# A nanobody interface on a Cellvibrio regulator of ribonuclease activity B domain

The nanobody covered a surface of the Cellvibrio regulator of ribonuclease activity B domain-containing protein made up of a helix face, the edge of a β-sheet and neighboring acidic loops. The consequences of each mutation were inferred from how a predictive model rated the interface, so structures and outcomes alike were computed, not measured.

Target sequence: MEFPNDDDGGLLQMLHEHGIDLTAPMDLEFGVHCPDEATALQIETALQAAGYKAHALYDEGDLEEGEVMTAENEESWPFWAVVVFINMVPEYHEIQRIQAHLNELAGPLGGKSDGWGAVIE

Starting nanobody: QVQLQESGGGLVQAGGSLRLSCAASGFTISTYLMGWYRQAPGKEREFVAAIISKGSIAYADSVKGRFTISRDNAKNTVYLQMNSLKPEDTAVYYCAASDAKDPDSPDYWGQGTQVTVSS

Predicted starting complex, target first:
């Protein structure tokens, strides 16, 4: 099985190489980054209305003690998110479609789809 | 010269927390699949967690919900936050880097950091 040469394809390839049956449904989590709490709650509502199992949460980030937020360490900042839980066959084009659909619903409210996660074994 | 250097290991009681760091030099982690593996005495090395981009993450089932992988591109560093530690988590933890375009096996490994969880 050959995978596209991007981040989604790379993660699927890693799952395949760890023996995951990519033809069977599995539990995936899709993330939507939100600019603040109020936006996260609006996006949660919008995604639930579209039929997604979605929950807003606060991620405390990864800044070290005494570290301040700068443009250089943005990936470590605390942030609000909406996590979408889907049991599905992890097919590349469907994963791409879901991320695009989350962007379509969340984008006007200021959210952005920012990846997905899986459990191995 | 490529180097991965783990730190943050140590001795902790069951139920405690540790945060591992993996500092990379000689390459930029943003184009790599970065991962954590562990090896307990007498056992094969096993997968713990991997991150390929912000929000795109895989975990071993045994650590899901307790461990969190993350990265800081500005520091060229990957982290493993380990909460609710159990004696079964006792192992040497290794940081590894795989080319994101061909992530079938890591290109680079760190020297490892010991984590010991006492009951």
């Amino acid at each position: 099985m050959e995978f596209p040469n991007d981040d989604d394809g790379g993660l699927l390839q890693m799952l395949h190489e760890h023996g995951i049956d990519l033809t069977a449904p599995m539990d995936l989590e899709f993330g939507v980054h939100c600019p603040d709490e109020a936006t996260a709650l609006q996006i949660e509502t919008a995604l639930q209305a579209a039929g997604y199992k979605a929950h807003a949460l606060y991620d405390e980030g990864d800044l070290e003690e005494g570290e301040v937020m700068t443009a250089e360490n943005e990936e470590s900042w605390p942030f609000w998110a909406v996590v979408v839980f889907i049991n599905m066959v992890p097919e590349y084009h469907e994963i791409q479609r879901i991320q695009a659909h989350l962007n379509e619903l969340a984008g006007p409210l200021g959210g952005k789809s920012d990846g997905w996660g899986a459990v191995i074994e | 010269q490529v180097q991965l250097q783990e730190s943050g290991g140590g001795l902790v009681q069951a139920g405690g927390s540790l945060r591992l760091s993996c500092a990379a030099s000689g390459f930029t982690i943003s184009t790599y699949l970065m991962g954590w593996y562990r090896q307990a005495p007498g056992k094969e090395r096993e997968f713990v967690a991997a991150i390929i981009s912000k929000g795109s993450i895989a975990y071993a089932d045994s650590v899901k919900g307790r461990f969190t992988i993350s990265r800081d591109n500005a520091k060229n560093t990957v982290y493993l936050q380990m909460n609710s530690l159990k004696p079964e988590d006792t192992a040497v933890y290794y940081c590894a880097a795989s080319d994101a375009k061909d992530p079938d096996s890591p290109d680079y490994w760190g020297q490892g950091t010991q984590v010991t969880v006492s009951s």

Numbering is sequential along each chain and follows no antibody scheme. Initially, binder CDR2 residues G55, I57 and Y59 paired through their backbones with the target strand from W116 to I120, while binder L33, F47 and A50 met M14 on the target helix. Each variant was compared with its parent, the best design up to that point.

## S56->D

S56->D, in CDR2, was computed to be unfavorable. Serine had only grazed target L11 and D114 to W116. Aspartate hydrogen-bonded to the W116 backbone but brought a negative charge near target D8, and binder K75 lost its salt bridge to target E64. These costs probably outweighed the new bond.

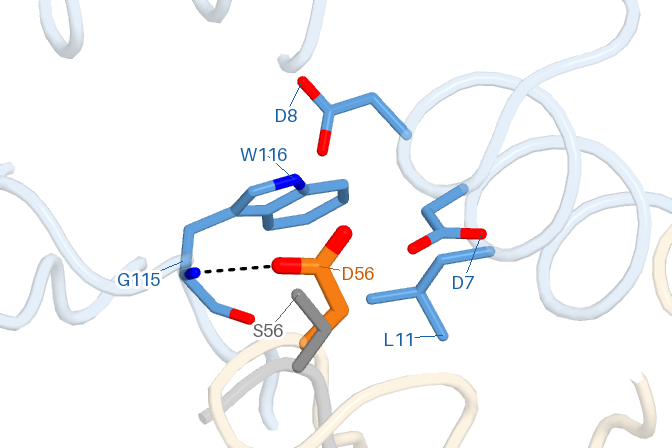
S56->D with target D7, D8, L11 and W116, showing the old side chain in gray, the new in orange and target residues in blue. These views use one predicted model apiece and draw its polar contacts as dashes; the description keeps to bonds found in a majority of the models.

## K54->S

The CDR2 variant K54->S was a far poorer predicted binder. Lysine had made only marginal contact with target H33 and D114, yet the variant could not be placed reliably. Such light contacts did not explain the loss, although a positive charge may suit this acidic surface.

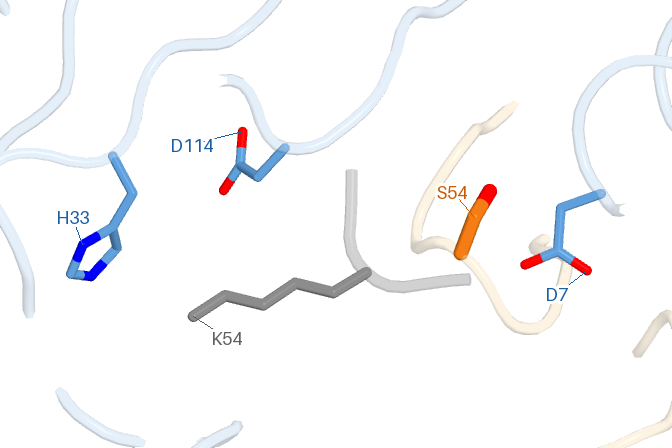
K54->S laid onto the parent's pose, with target D7, H33 and D114.

## K101->E

In CDR3, K101->E was predicted to impair binding. Both side chains rested against target N5. Binder P103 gained contact with target M14, but binder D102 now lay near target E17, suggesting that a more acidic loop was repelled.

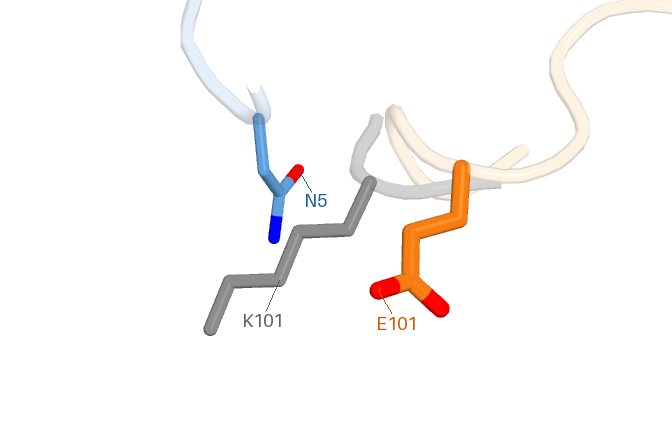
K101->E beside target N5.

## K54->Y

K54->Y came out far behind in the prediction. Where lysine had brushed target H33 and D114, tyrosine lay against E75. Aromatic packing apparently could not replace the positive charge, which serine had also removed.

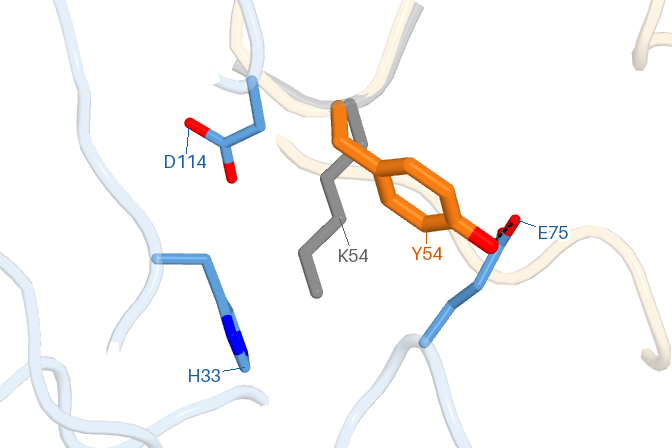
K54->Y with target H33, E75 and D114.

## A58->S

A58->S, in CDR2, was predicted to be severely damaging. Alanine had touched target I120, whereas the serine variant had no dependable binding mode. A hydroxyl is costly to bury without a partner and probably suited this nonpolar site poorly.

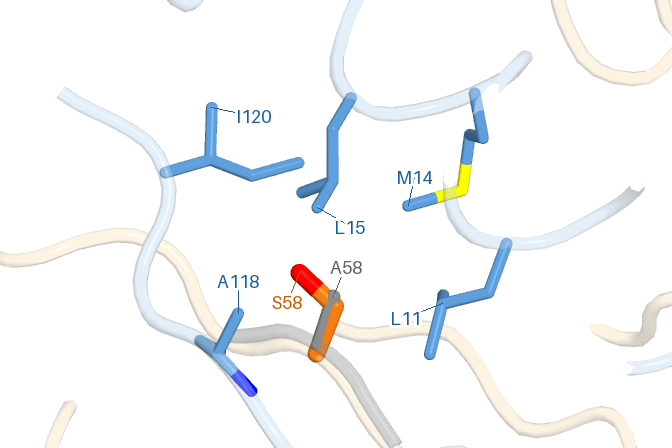
A58->S laid onto the parent's pose, with target L11, M14, L15, A118 and I120.

## A58->L

A58->L was predicted to improve binding. Alanine had reached only target I120, but leucine also contacted L11, M14, L15 and A118, apparently filling a hydrophobic pocket between helix and strand. Binder I52 and S56 gained packing against L11 as well. This variant became the parent.

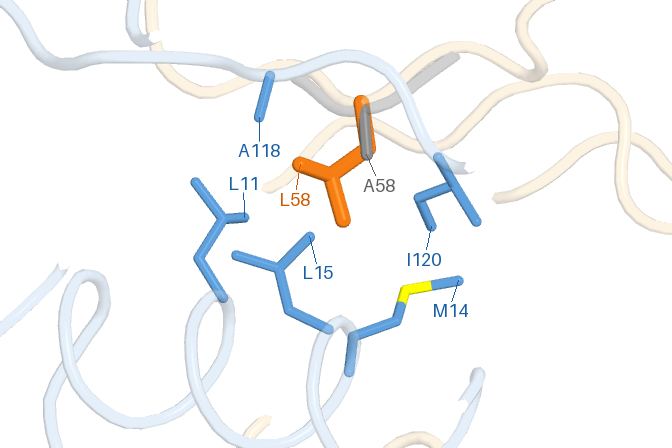
A58->L among target L11, M14, L15, A118 and I120.

## S56->E

S56->E was computed to be strongly unfavorable. In the new parent, serine touched target L11 and hydrogen-bonded to the W116 backbone. Glutamate contacted D7, L11 and G115 but lost that bond and placed its charge beside both D7 and D8. Binder L58 also lost contact with target I120, suggesting that bulk and repulsion disturbed the adjoining pocket.

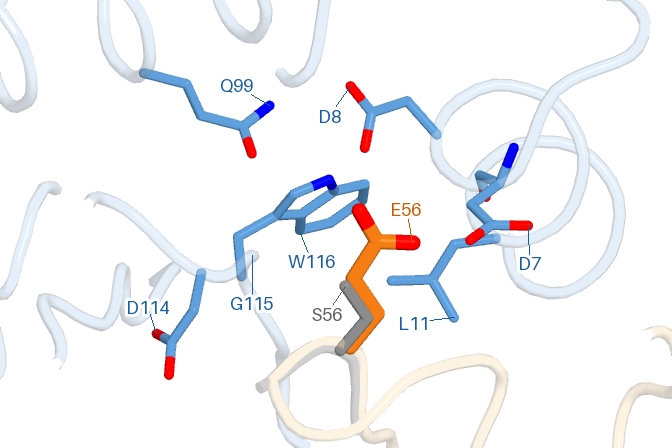
S56->E with target D7, D8, L11, G115 and W116.

## I52->K

The CDR2 mutation I52->K gave a much poorer predicted binder. Isoleucine had lain against target D7, G10 and L11, and no reliable complex was obtained with lysine. Despite the acidic residues nearby, a long charged side chain may have lacked room against the helix.

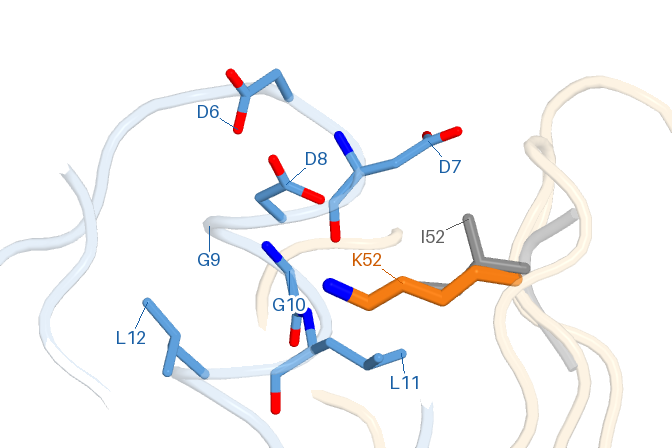
I52->K laid onto the parent's pose, with target residues D6 to L12.

## G55->N

G55->N was predicted to be tolerated, with essentially no change. Glycine had formed backbone hydrogen bonds with target D114 and W116. Asparagine kept the latter, bonded to D114 through its side chain and contacted G31, D114 and G115, while binder S53 gained a bond to the D114 backbone. The added contacts brought no clear benefit, and the parent was retained.

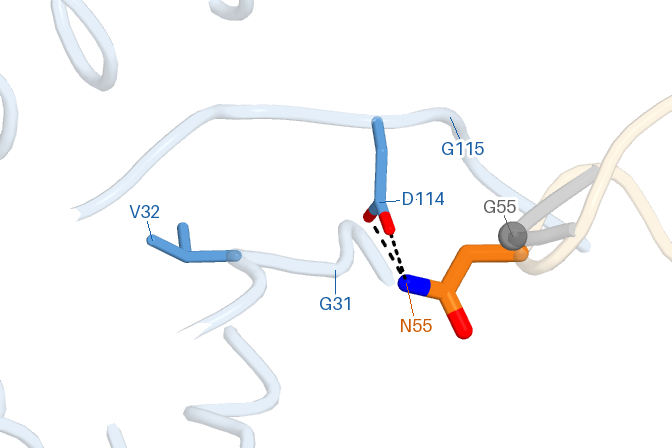
G55->N with target G31, V32, D114 and G115.

## K54->L

K54->L was predicted to impair binding severely. Lysine rested on target F79 in this parent, and the leucine variant could not be positioned with confidence. Small polar, aromatic and aliphatic replacements had all fared badly, consistent with a role for the charge.

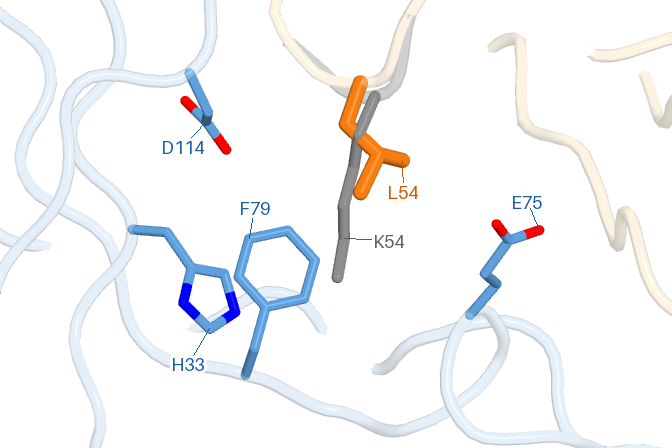
K54->L laid onto the parent's pose, with target H33, E75, F79 and D114.

## L58->W

With L58->W, the design came out far behind in the prediction. Leucine had fitted among target L11, M14, L15, A118 and I120, whereas tryptophan left the binding mode uncertain. Its rigid indole was probably too large for the pocket.

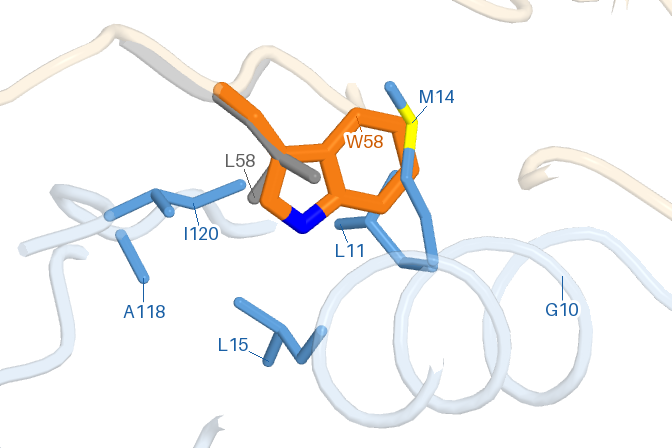
L58->W laid onto the parent's pose, with target L11, M14, L15, A118 and I120.

## S56->F

S56->F was predicted to be highly damaging. Serine had sat against target L11 while bonding to the W116 backbone, and phenylalanine yielded no trustworthy placement. Because the ring was uncharged, the result pointed to crowding or the missing hydroxyl.

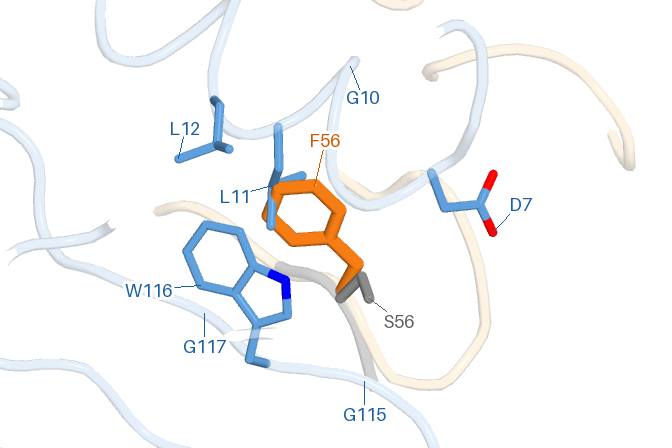
S56->F laid onto the parent's pose, with target D7, L11, G115 and W116.

## G55->S

G55->S was computed to be favorable. Serine preserved glycine's backbone pairing with target W116, packed against D114 and G115, and hydrogen-bonded to both the backbone and side chain of D114. Elsewhere, binder A74 replaced N73 in bonding to target E75, and binder S56 lost its bond to W116. Since asparagine had also bonded to D114 without benefit, serine's compactness may have mattered. The mutation was carried forward.

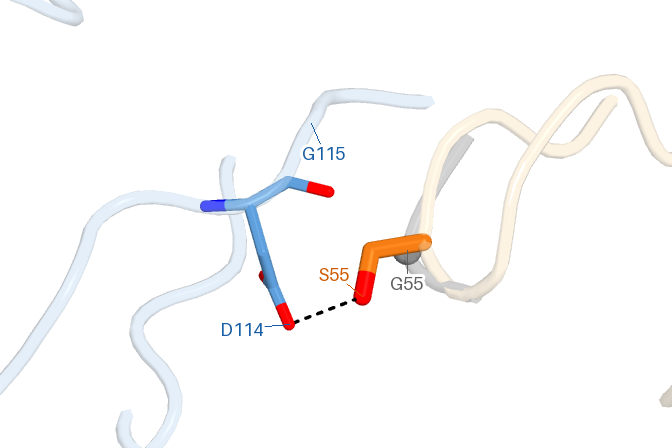
G55->S beside target D114 and G115.

## S56->V

The S56->V variant was a far poorer predicted binder. Serine still touched target L11, but valine gave no reliable arrangement of the complex. As this parent already lacked the S56 bond to target W116, limited room for a branched side chain seemed the likelier cause, in keeping with the other, larger replacements.

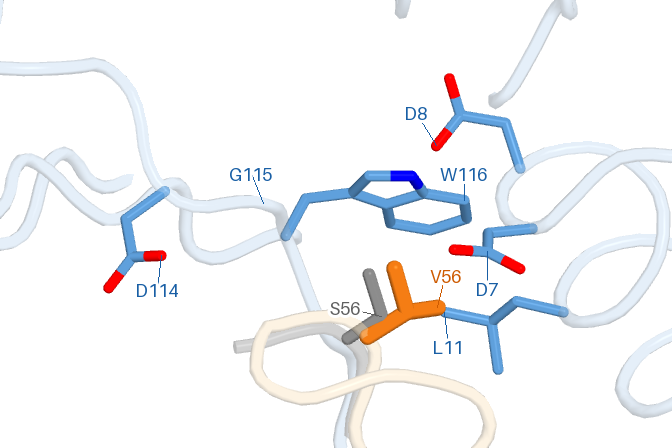
S56->V laid onto the parent's pose, with target D7, D8, L11 and W116.

## A50->L

A50->L, in CDR2, came out level with the parent in the prediction. Both residues contacted target M14. Binder F47 gained contact with target H18, and binder D104 exchanged packing against E17 for M14 and a hydrogen bond to H18, while binder L33 lost M14. These shifts may have canceled out, and alanine was kept.

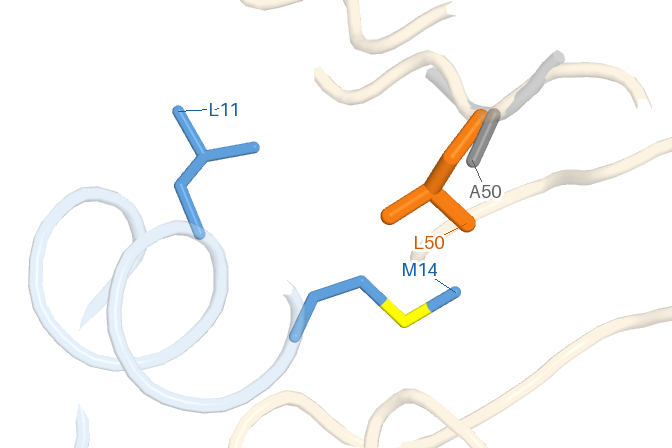
A50->L with target L11 and M14.

## I52->S

I52->S was predicted to be advantageous. Serine gave up isoleucine's contacts with target G10 and L11 but stayed against D7 and hydrogen-bonded to it, as did the backbones of binder S53 and K54. The smaller residue probably let the loop settle around this carboxylate. Binder F47 also gained contact with target H18, while binder S55 lost its bond to the D114 side chain and binder D104 no longer packed against E17. The mutation was kept.

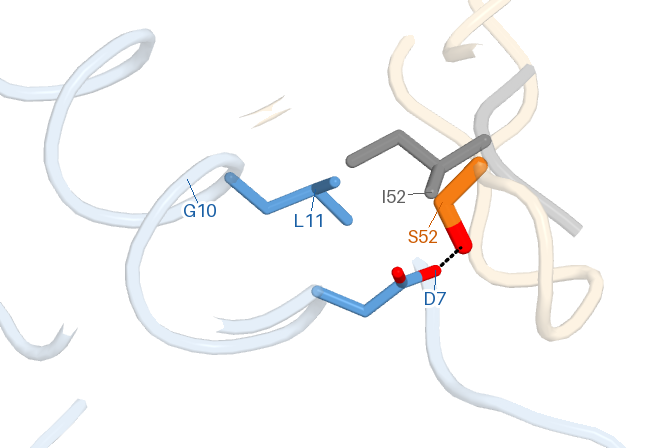
I52->S with target D7, G10 and L11.

## I52->S, G55->S and A58->L together

The best design combined these three CDR2 mutations. It was a far better predicted binder than the starting nanobody, and its interface was modeled with confidence.

Final nanobody: QVQLQESGGGLVQAGGSLRLSCAASGFTISTYLMGWYRQAPGKEREFVAAISSKSSILYADSVKGRFTISRDNAKNTVYLQMNSLKPEDTAVYYCAASDAKDPDSPDYWGQGTQVTVSS

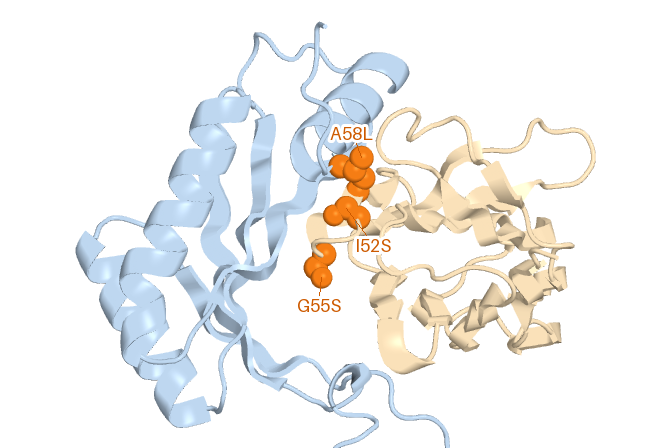
The final complex, with the target in pale blue, the binder in pale orange and side chains differing from the start as orange spheres.

## What the predictions favored

The predictions favored a binder whose CDR2 paired with the target strand through the backbones of I57 and Y59, with a medium-sized aliphatic residue, leucine, at position 58 between the target's helix and sheet. Small polar serines were preferred at binder position 52 facing target D7, at 55 beside D114, and at 56 against L11 and W116. Lysine was preferred at 54, plausibly for its charge. Around this core, binder R19, K64 and K75 formed salt bridges with target D62, E29 and E67, respectively, although their contributions were not tested.

The changes to avoid, according to the predictions, were serine or tryptophan at binder position 58, lysine at 52, larger or acidic side chains at 56, loss of the lysine at 54 and charge reversal at 101. Among the mutations tried, added hydrophobic bulk was favored only at 58, and only when it appeared to fit the pocket.